Shaping a nanobody against ribosomal protein uL29

The target is large ribosomal subunit protein uL29 from Pseudomonadota: MKASELRVKNKEELEKELRELLKARISLSMQMATQQSTNTSEIKKVRRDIARVRTVIKEKESIE

The binder starts as this 117-residue nanobody: QVQLVESGGGLVQPGGSLRLSCAASRSVSSFTQVGWYRQAPGKERESVASHLRGGRTVYADSVKGRFTISRDNAKNTVYLQMNSLKPEDTAVYYCTTDSRNEKRSSWGQGTQVTVSS

Structure prediction before any mutation:
């Protein structure tokens, strides 16, 4: 998920994306804790995507 | 609450052009972002173009080079110039704005764009 793709989204959609990513992180963390999944690259991608979305949200709030 | 009214939609042939307008009930300088979304039948709404602070514009990959977003601050109006239209651009187009003082985005009622022979 590129920053440019996030910047075209409005506040409402960015917050929806963030909620979905946070749900995905919880789900992946539970799968890893119960040894149902060993794919650490997915949780790393989700963590990076969360950080990107939060950065774009903060960037837009500082426009004033 | 901001009110947004879109206009300029219609029926156009492939390869044609349309210019959408979005009149805002409040000064566009109070918005952190203005933009356009579209929703085709049976699909989720998707962002098309955004005009950010300082005049920066960003576009979805599917419309880059064909669509241009602009604004006229004196008229509190946002425009979407759509060139080289394709049948895949058929959708209801919505104007949307964000402001610092509001938690939710504001949306217009939409204007239909149909690209067909």
């Amino acid at each position: 998920m590129k920053a440019s793709e996030l910047r075209v989204k409005n506040k409402e959609e960015l917050e929806k994306e963030l909620r979905e990513l946070l749900k995905a992180r919880i789900s992946l963390s539970m799968q890893m804790a119960t040894q149902q999944s060993t794919n650490t690259s997915e949780i790393k991608k989700v963590r990076r995507d969360i950080a990107r979305v939060r950065t774009v949200i903060k960037e837009k709030e500082s426009i004033e | 609450q901001v009110q947004l009214v879109e206009s300029g939609g219609g029926l156009v042939q492939p390869g044609g052009s349309l210019r959408l307008s979005c009149a805002a009930s409040r000064s566009v300088s109070s918005f952190t972002q203005v933009g356009w979304y579209r929703q085709a039948p049976g699909k989720e709404r998707e962002s098309v173009a955004s005009h950010l602070r300082g005049g920066r514009t960003v576009y979805a990959d599917s419309v880059k080079g064909r669509f241009t977003i602009s604004r006229d601050n004196a008229k509190n109006t946002v425009y979407l110039q759509m060139n080289s239209l394709k049948p895949e651009d058929t959708a209801v187009y919505y104007c949307t704005t964000d402001s610092r003082n509001e938690k939710r985005s504001s949306w217009g009622q939409g204007t239909q764009v149909t690209v067909s022979s």

The site joins two stretches of the target. One runs from Glu5 to Glu13, with Lys9 and Asn10 in a loop between helices. The other runs from helical Lys60 to the tail residues Ile63 and Glu64. The nanobody meets them with its framework and its binding loops, CDR1, CDR2 and CDR3. Numbering is sequential along each chain and follows no antibody scheme.

All structures and binding changes here are computed predictions, not measurements. Each step makes substitutions in the parent sequence, the best binder so far.

1. In which direction does Arg53Ile/Asp98Gly move binding? Predicted binding deteriorates sharply. In the parent, Arg53 of CDR2 rests against target Ile63, while Asp98 of CDR3 lies against target Asn10 and Lys11 and hydrogen-bonds to the Lys11 backbone. Glycine has no side chain to do that work, but the variant cannot be placed reliably, and either substitution could be responsible.

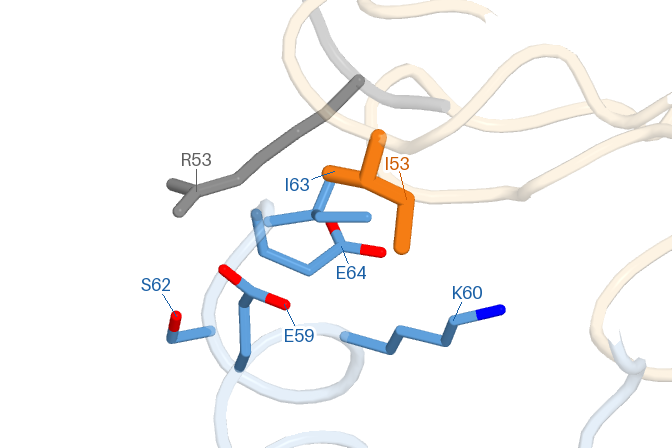
Arg53Ile, overlaid on the parent's pose near target Lys60, Ile63 and Glu64, with the old side chain gray, the new one orange and target residues blue. Here and below, any dashes link polar atoms that lie close in one sampled model; the discussion ignores those that don't recur across predictions.

2. Where does Thr32Ile/Arg53Pro stand relative to the parent? It is predicted to fall behind. Position 32 in CDR1 only grazes target Lys60 with either side chain, and Pro53 leans on target Ile63 as arginine does. These contacts leave the loss unexplained.

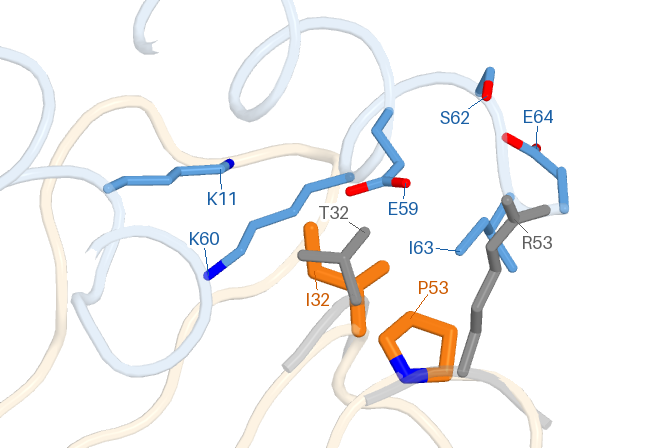
Thr32Ile and Arg53Pro near target Lys60, Ile63 and Glu64.

3. Would Ser50Asn/Ser99Arg bind any differently? Yes, more weakly, the model predicts. Ser50 of CDR2 sits against target Val8, and Ser99 of CDR3 hydrogen-bonds through its backbone to target Lys11. Arginine might be unwelcome beside that positive lysine, though no dependable pose emerges to support the idea.

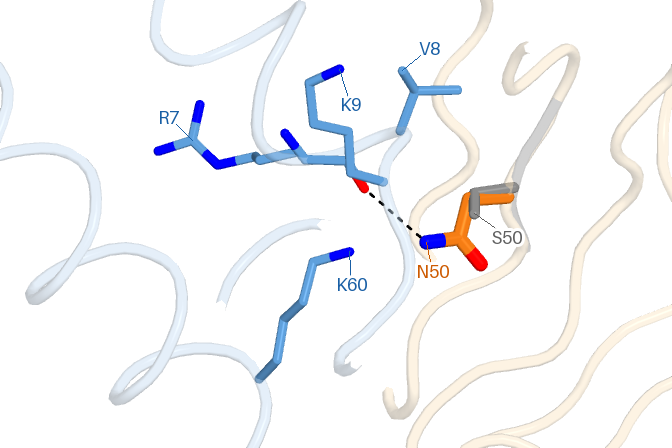
Ser50Asn with target Arg7, Val8, Lys9 and Lys60.

4. What would you expect from Ser50Trp/Val58Tyr? Much weaker binding is predicted. Both parent residues touch target Val8, and Val58, also in CDR2, reaches target Arg7. Two large rings may crowd this shared patch, but the variant's placement is too uncertain to tell.

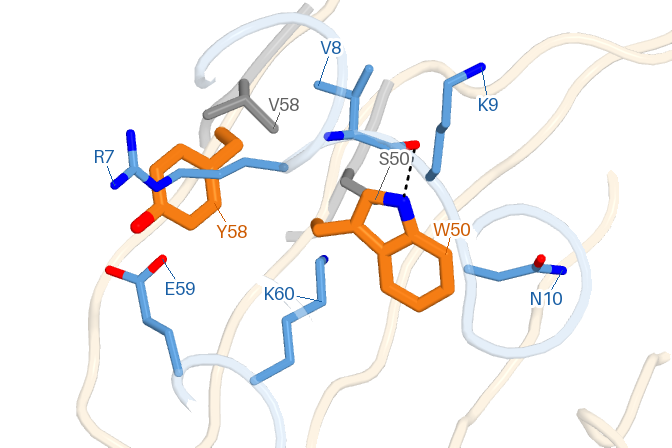
Ser50Trp and Val58Tyr around target Arg7 and Val8.

5. What does Asp98Glu/Arg100Ser do to the strength of the complex? It greatly weakens the modelled complex, leaving no trustworthy pose. Glutamate keeps the charge of Asp98 but adds a carbon, which could misplace the group that bonds to the target's Lys11 backbone. Serine cannot replace the salt bridge from Arg100 of CDR3 to target Glu64.

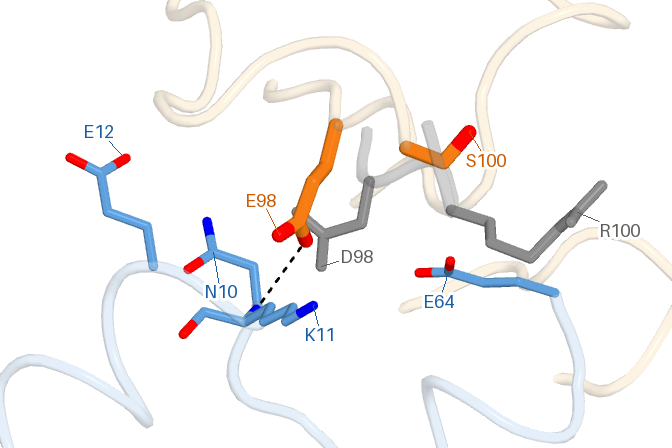
Asp98Glu and Arg100Ser with target Asn10, Lys11, Glu12 and Glu64.

6. Should Thr32Glu/Glu102Gln be adopted or avoided? Avoided, since predicted binding drops. Thr32 hardly reaches target Lys60, and Glu102 of CDR3 bonds to target Lys11 through its backbone, which glutamine shares. With no reliable pose for the variant, the cause remains unclear.

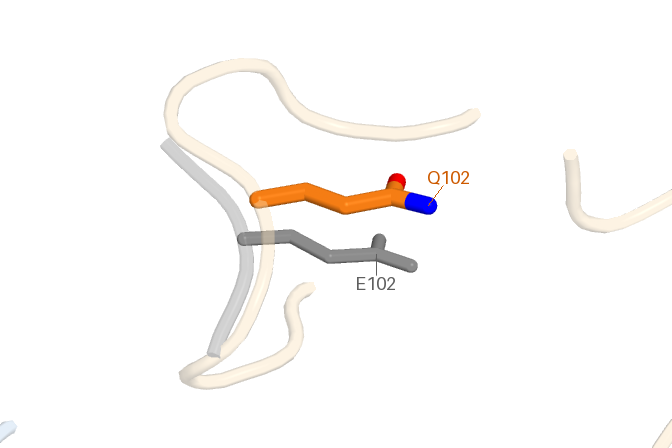
Glu102Gln, with no target residue near enough to be drawn.

7. Which way does binding go with Arg53Phe/Ser105Ala? It deteriorates steeply in the prediction, and the pose is unresolved. Ser105 of CDR3 hydrogen-bonds to target Asn10 and the backbone of target Glu12, and alanine lacks its hydroxyl. That is a plausible cost, although the ring replacing Arg53 beside target Ile63 may also contribute.

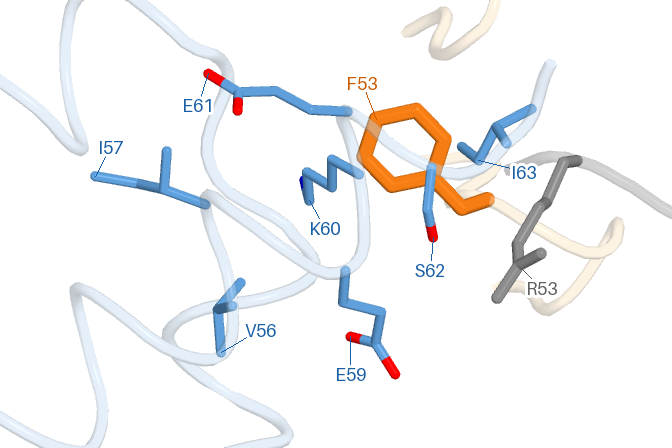
Arg53Phe, overlaid on the parent's pose near target Lys60, Glu61 and Ile63.

8. How does Gln33Trp/Asp98Glu rank against the parent? Far behind in predicted binding, with no credible placement. Gln33 of CDR1 links both stretches of the site, hydrogen-bonding to the target's Lys9 backbone and to its Lys60. Bulky tryptophan is unlikely to reproduce that bridge, and Glu98 may again disturb the bond to target Lys11.

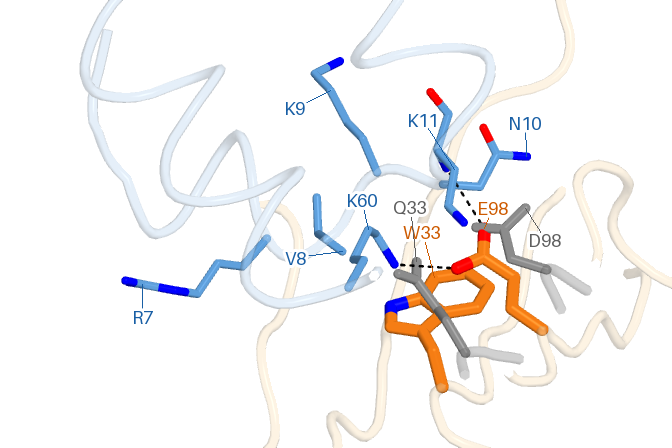
Gln33Trp and Asp98Glu with target Lys9, Asn10, Lys11 and Lys60.

9. Does Val58Ile/Asp98Glu make any difference? Yes, the variant is expected to bind far more weakly, and its pose is uncertain. Isoleucine only modestly enlarges the side chain facing target Arg7 and Val8. Glu98 has now accompanied large losses with three different partners, suggesting that aspartate's shorter reach matters beside target Asn10 and Lys11.

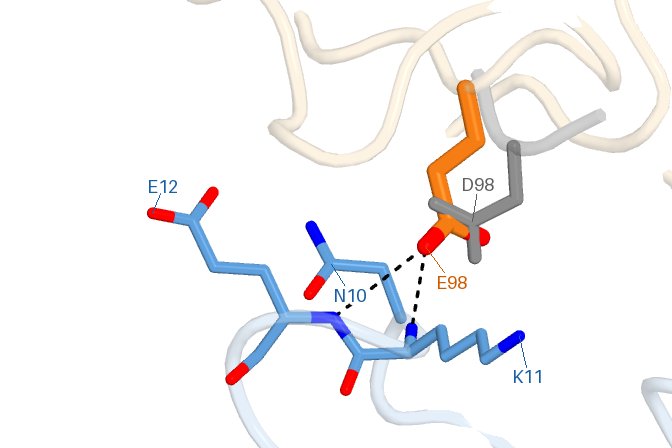
Asp98Glu beside target Asn10, Lys11 and Glu12.

10. What should we expect of Val58Tyr/Thr96Tyr? Stronger binding is predicted, so this becomes the parent sequence. Tyr58 keeps the contacts with target Arg7 and Val8, offering them a broader surface. In CDR3, Tyr96 rests on target Asn10 where threonine made a hydrogen bond. Binder Ser50 gains a bond to the target's Arg7 backbone, binder Ser105 adds contact with target Glu12, and binder Arg56 no longer sits near the like-charged Arg7. Neither tyrosine can claim the gain alone, but step 4 now looks more like a problem with Trp50.

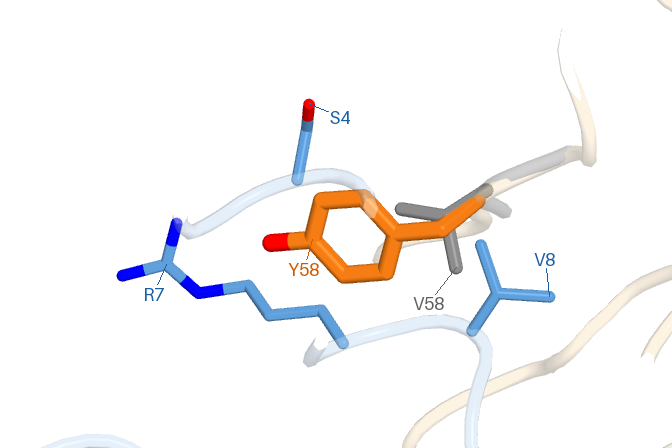
Val58Tyr with target Ser4, Arg7 and Val8.

11. How does Ser50Phe/Ser99Asp affect the strength of the complex? It is predicted to weaken it severely, and no convincing pose remains. Phenylalanine removes the Ser50 hydroxyl near the target's Arg7 backbone and, like tryptophan, may be too wide beside target Val8. Asp99 could also upset the loop's backbone bond to target Lys11.

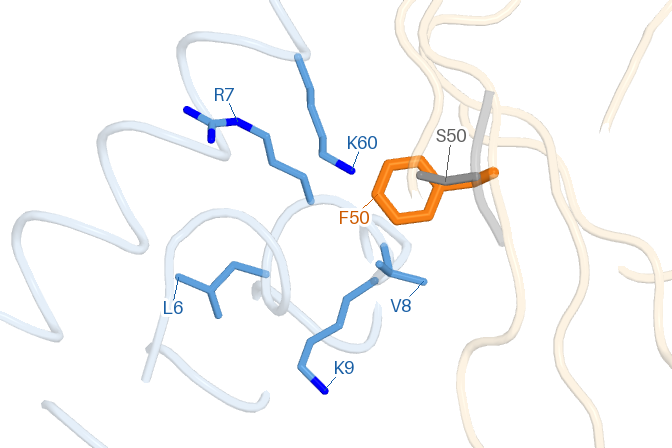
Ser50Phe, overlaid on the parent's pose near target Arg7, Val8 and Lys9.

12. Is Ser50Met/Leu52Glu one to keep or to avoid? In this parent, avoid it, as predicted binding falls. Met50 gives up the bond to the target's Arg7 backbone but spans target Val8 and Asn10. In CDR2, Glu52 retains leucine's contact with target Ile63 and adds a salt bridge to target Lys60. However, binder Gln33 loses its bond to the target's Lys9 backbone and its packing against Lys60, and framework Tyr37 stops packing against target Asn10. Those losses may outweigh the gains.

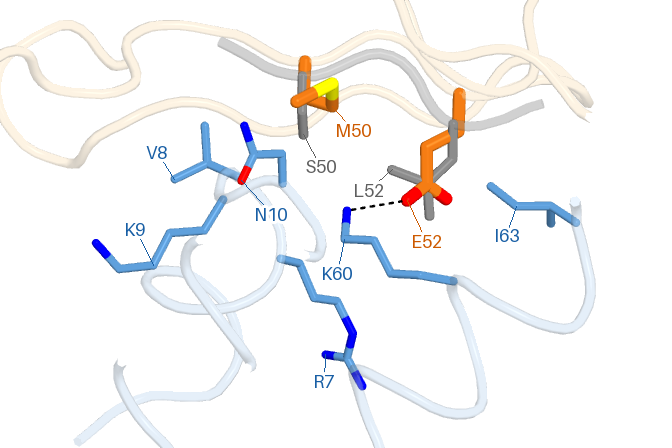
Ser50Met and Leu52Glu with target Val8, Asn10, Lys60 and Ile63.

13. In which direction does Ser50Met/Tyr96Thr take binding? Predicted binding improves, and both substitutions carry forward. Met50 again trades serine's hydrogen bond for contact across target Val8 and Asn10, where a flexible, unbranched chain may fit as rings apparently do not. Restored Thr96 hydrogen-bonds to target Asn10, and binder Ser105 settles against that residue while losing some contact with target Glu12. Methionine may need the smaller residue at 96, since both approach Asn10.

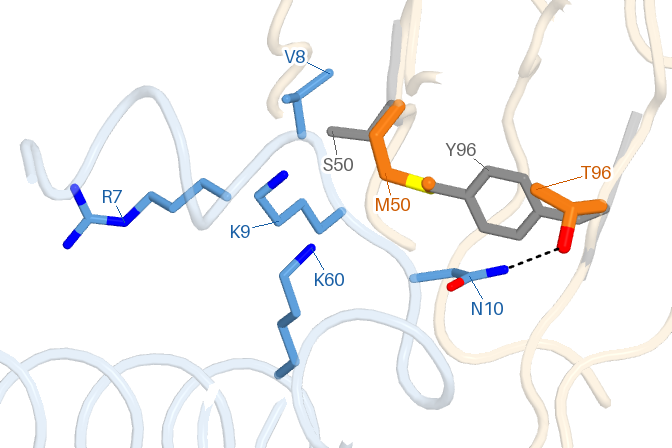
Ser50Met and Tyr96Thr with target Arg7, Val8 and Asn10.

14. Where does Leu52Glu/Glu102Ser stand against the parent? Ahead in predicted binding, making it the new parent sequence. Glu52 pairs with the positive target Lys60 while still touching target Ile63, and Ser102 preserves the backbone bond to target Lys11. Binder Arg53 gains a bond to the target's Glu64 backbone and binder Thr32 meets target Ile63, though binder Arg100 loses its salt bridge to Glu64. This variant differs from that of step 12 only at 96 and 102, so those positions evidently influence how the Met50 and Glu52 combination fares.

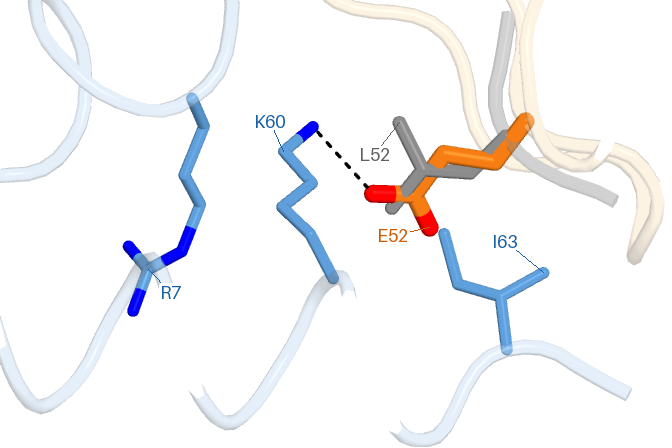
Leu52Glu with target Arg7, Lys60 and Ile63.

15. Would Arg53Gly/Ser105Lys change how the nanobody binds? Yes, it is predicted to bind much more weakly, with no settled pose. Glycine removes the arginine side chain that now lies along target Glu64. Lysine is probably too long to copy the hydrogen bonds from Ser105 to target Asn10 and the Glu12 backbone, despite the negative charges nearby.

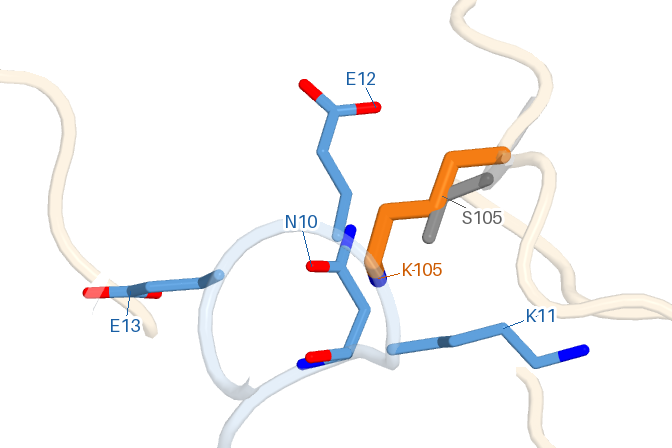
Ser105Lys, overlaid on the parent's pose near target Asn10, Glu12 and Glu13.

16. What do you anticipate from Asp98Tyr/Lys103Tyr? Much weaker binding is expected from the model, and the variant cannot be positioned with confidence. Lys103 of CDR3 only brushes target Lys11, whereas Asp98 bonds to its backbone and nestles against target Asn10. Losing aspartate is the likelier cause, in keeping with the glycine and glutamate variants.

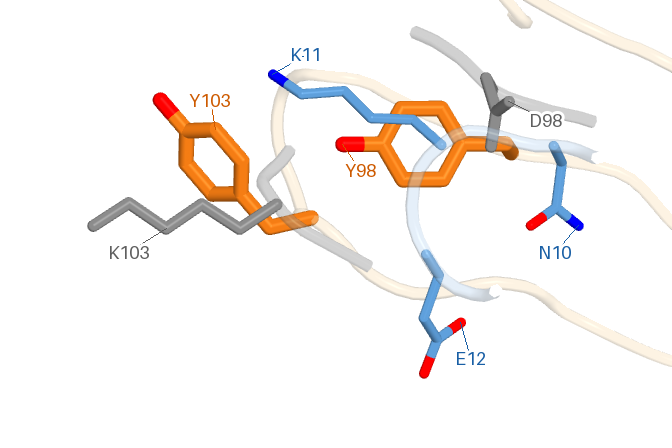
Asp98Tyr and Lys103Tyr with target Asn10, Lys11 and Glu12.

17. What does Met50Ser/Ser102Glu do to the complex? It weakens it in the model. Ser50 recovers the bond to the target's Arg7 backbone but gives up contact with target Asn10, while Glu102 keeps the backbone bond to target Lys11. In the framework, Arg45 gains a salt bridge to target Glu13, but Tyr37 loses its hydrogen bond there and Trp107 no longer packs against target Asn10. Enclosing Asn10 may matter more than the new bonds, though the two reversions cannot be separated.

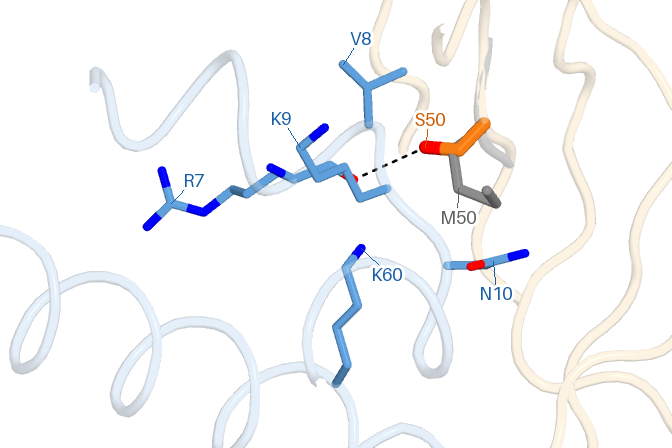
Met50Ser with target Arg7, Val8 and Asn10.

18. Should Ser99Leu/Ser105Arg be taken up or passed over? Passed over, because predicted binding drops heavily and no reliable pose is found. Leucine could in principle keep the backbone bond from position 99 to target Lys11, but may alter the loop's shape. Arginine, like alanine and lysine, removes the small hydroxyl at 105 that appears to suit target Asn10 and Glu12.

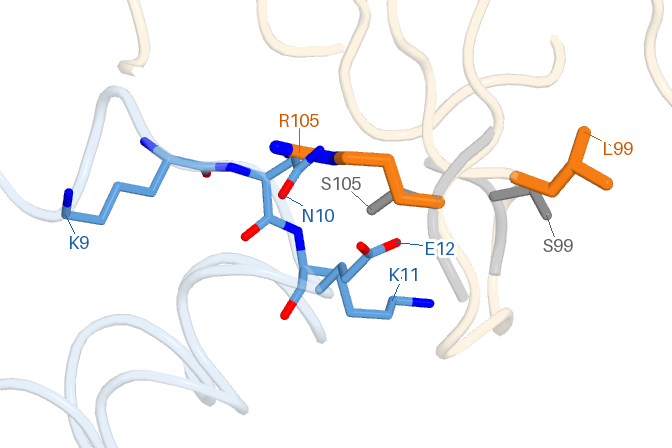
Ser99Leu and Ser105Arg, overlaid on the parent's pose near target Asn10, Lys11 and Glu12.

The best design overall comes from step 14 and carries Ser50Met/Leu52Glu/Val58Tyr/Glu102Ser. It is predicted to bind far better than the starting nanobody, through a confidently modelled interface.

Its sequence is: QVQLVESGGGLVQPGGSLRLSCAASRSVSSFTQVGWYRQAPGKERESVAMHERGGRTYYADSVKGRFTISRDNAKNTVYLQMNSLKPEDTAVYYCTTDSRNSKRSSWGQGTQVTVSS

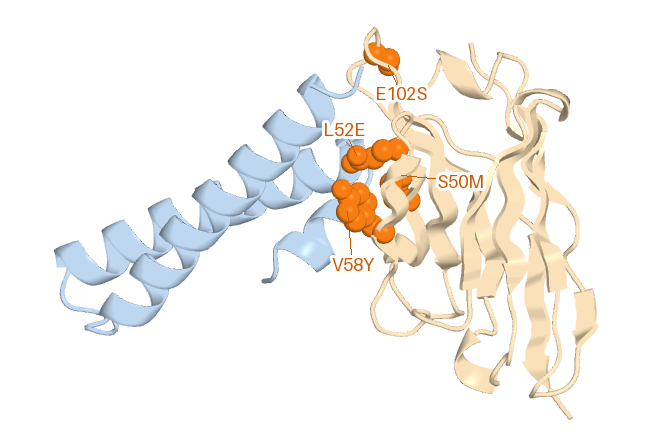
The whole final complex, with the target pale blue, the binder pale orange and side chains that differ from the start as orange spheres.

What, then, does this target want? The predictions favor short polar side chains around its Asn10 to Glu12 segment, supplied by binder Thr96, Asp98 and Ser105, with framework Tyr37 and Trp107 alongside. Serines at binder positions 99 and 102 hold target Lys11 through their backbones. Target Arg7 and Val8 are suited by a ring at binder position 58, paired with a flexible methionine at 50 that extends from Val8 to Asn10. At the other end of the site, the favored binder has Gln33 bridging target Lys9 and Lys60, an acidic residue at 52 facing Lys60, and arginines at 53 and 100 bonding to the target's backbone near its tail.

The predictions argue against rings at binder position 50, against replacing Asp98 even with glutamate, and against giving up Ser99, Ser105 or Arg53. Because every step changes two positions, these preferences are inferences from combinations. A new salt bridge also needs judging by what happens around it, since the same pairing with target Lys60 accompanies a predicted loss in one setting and a predicted gain in another.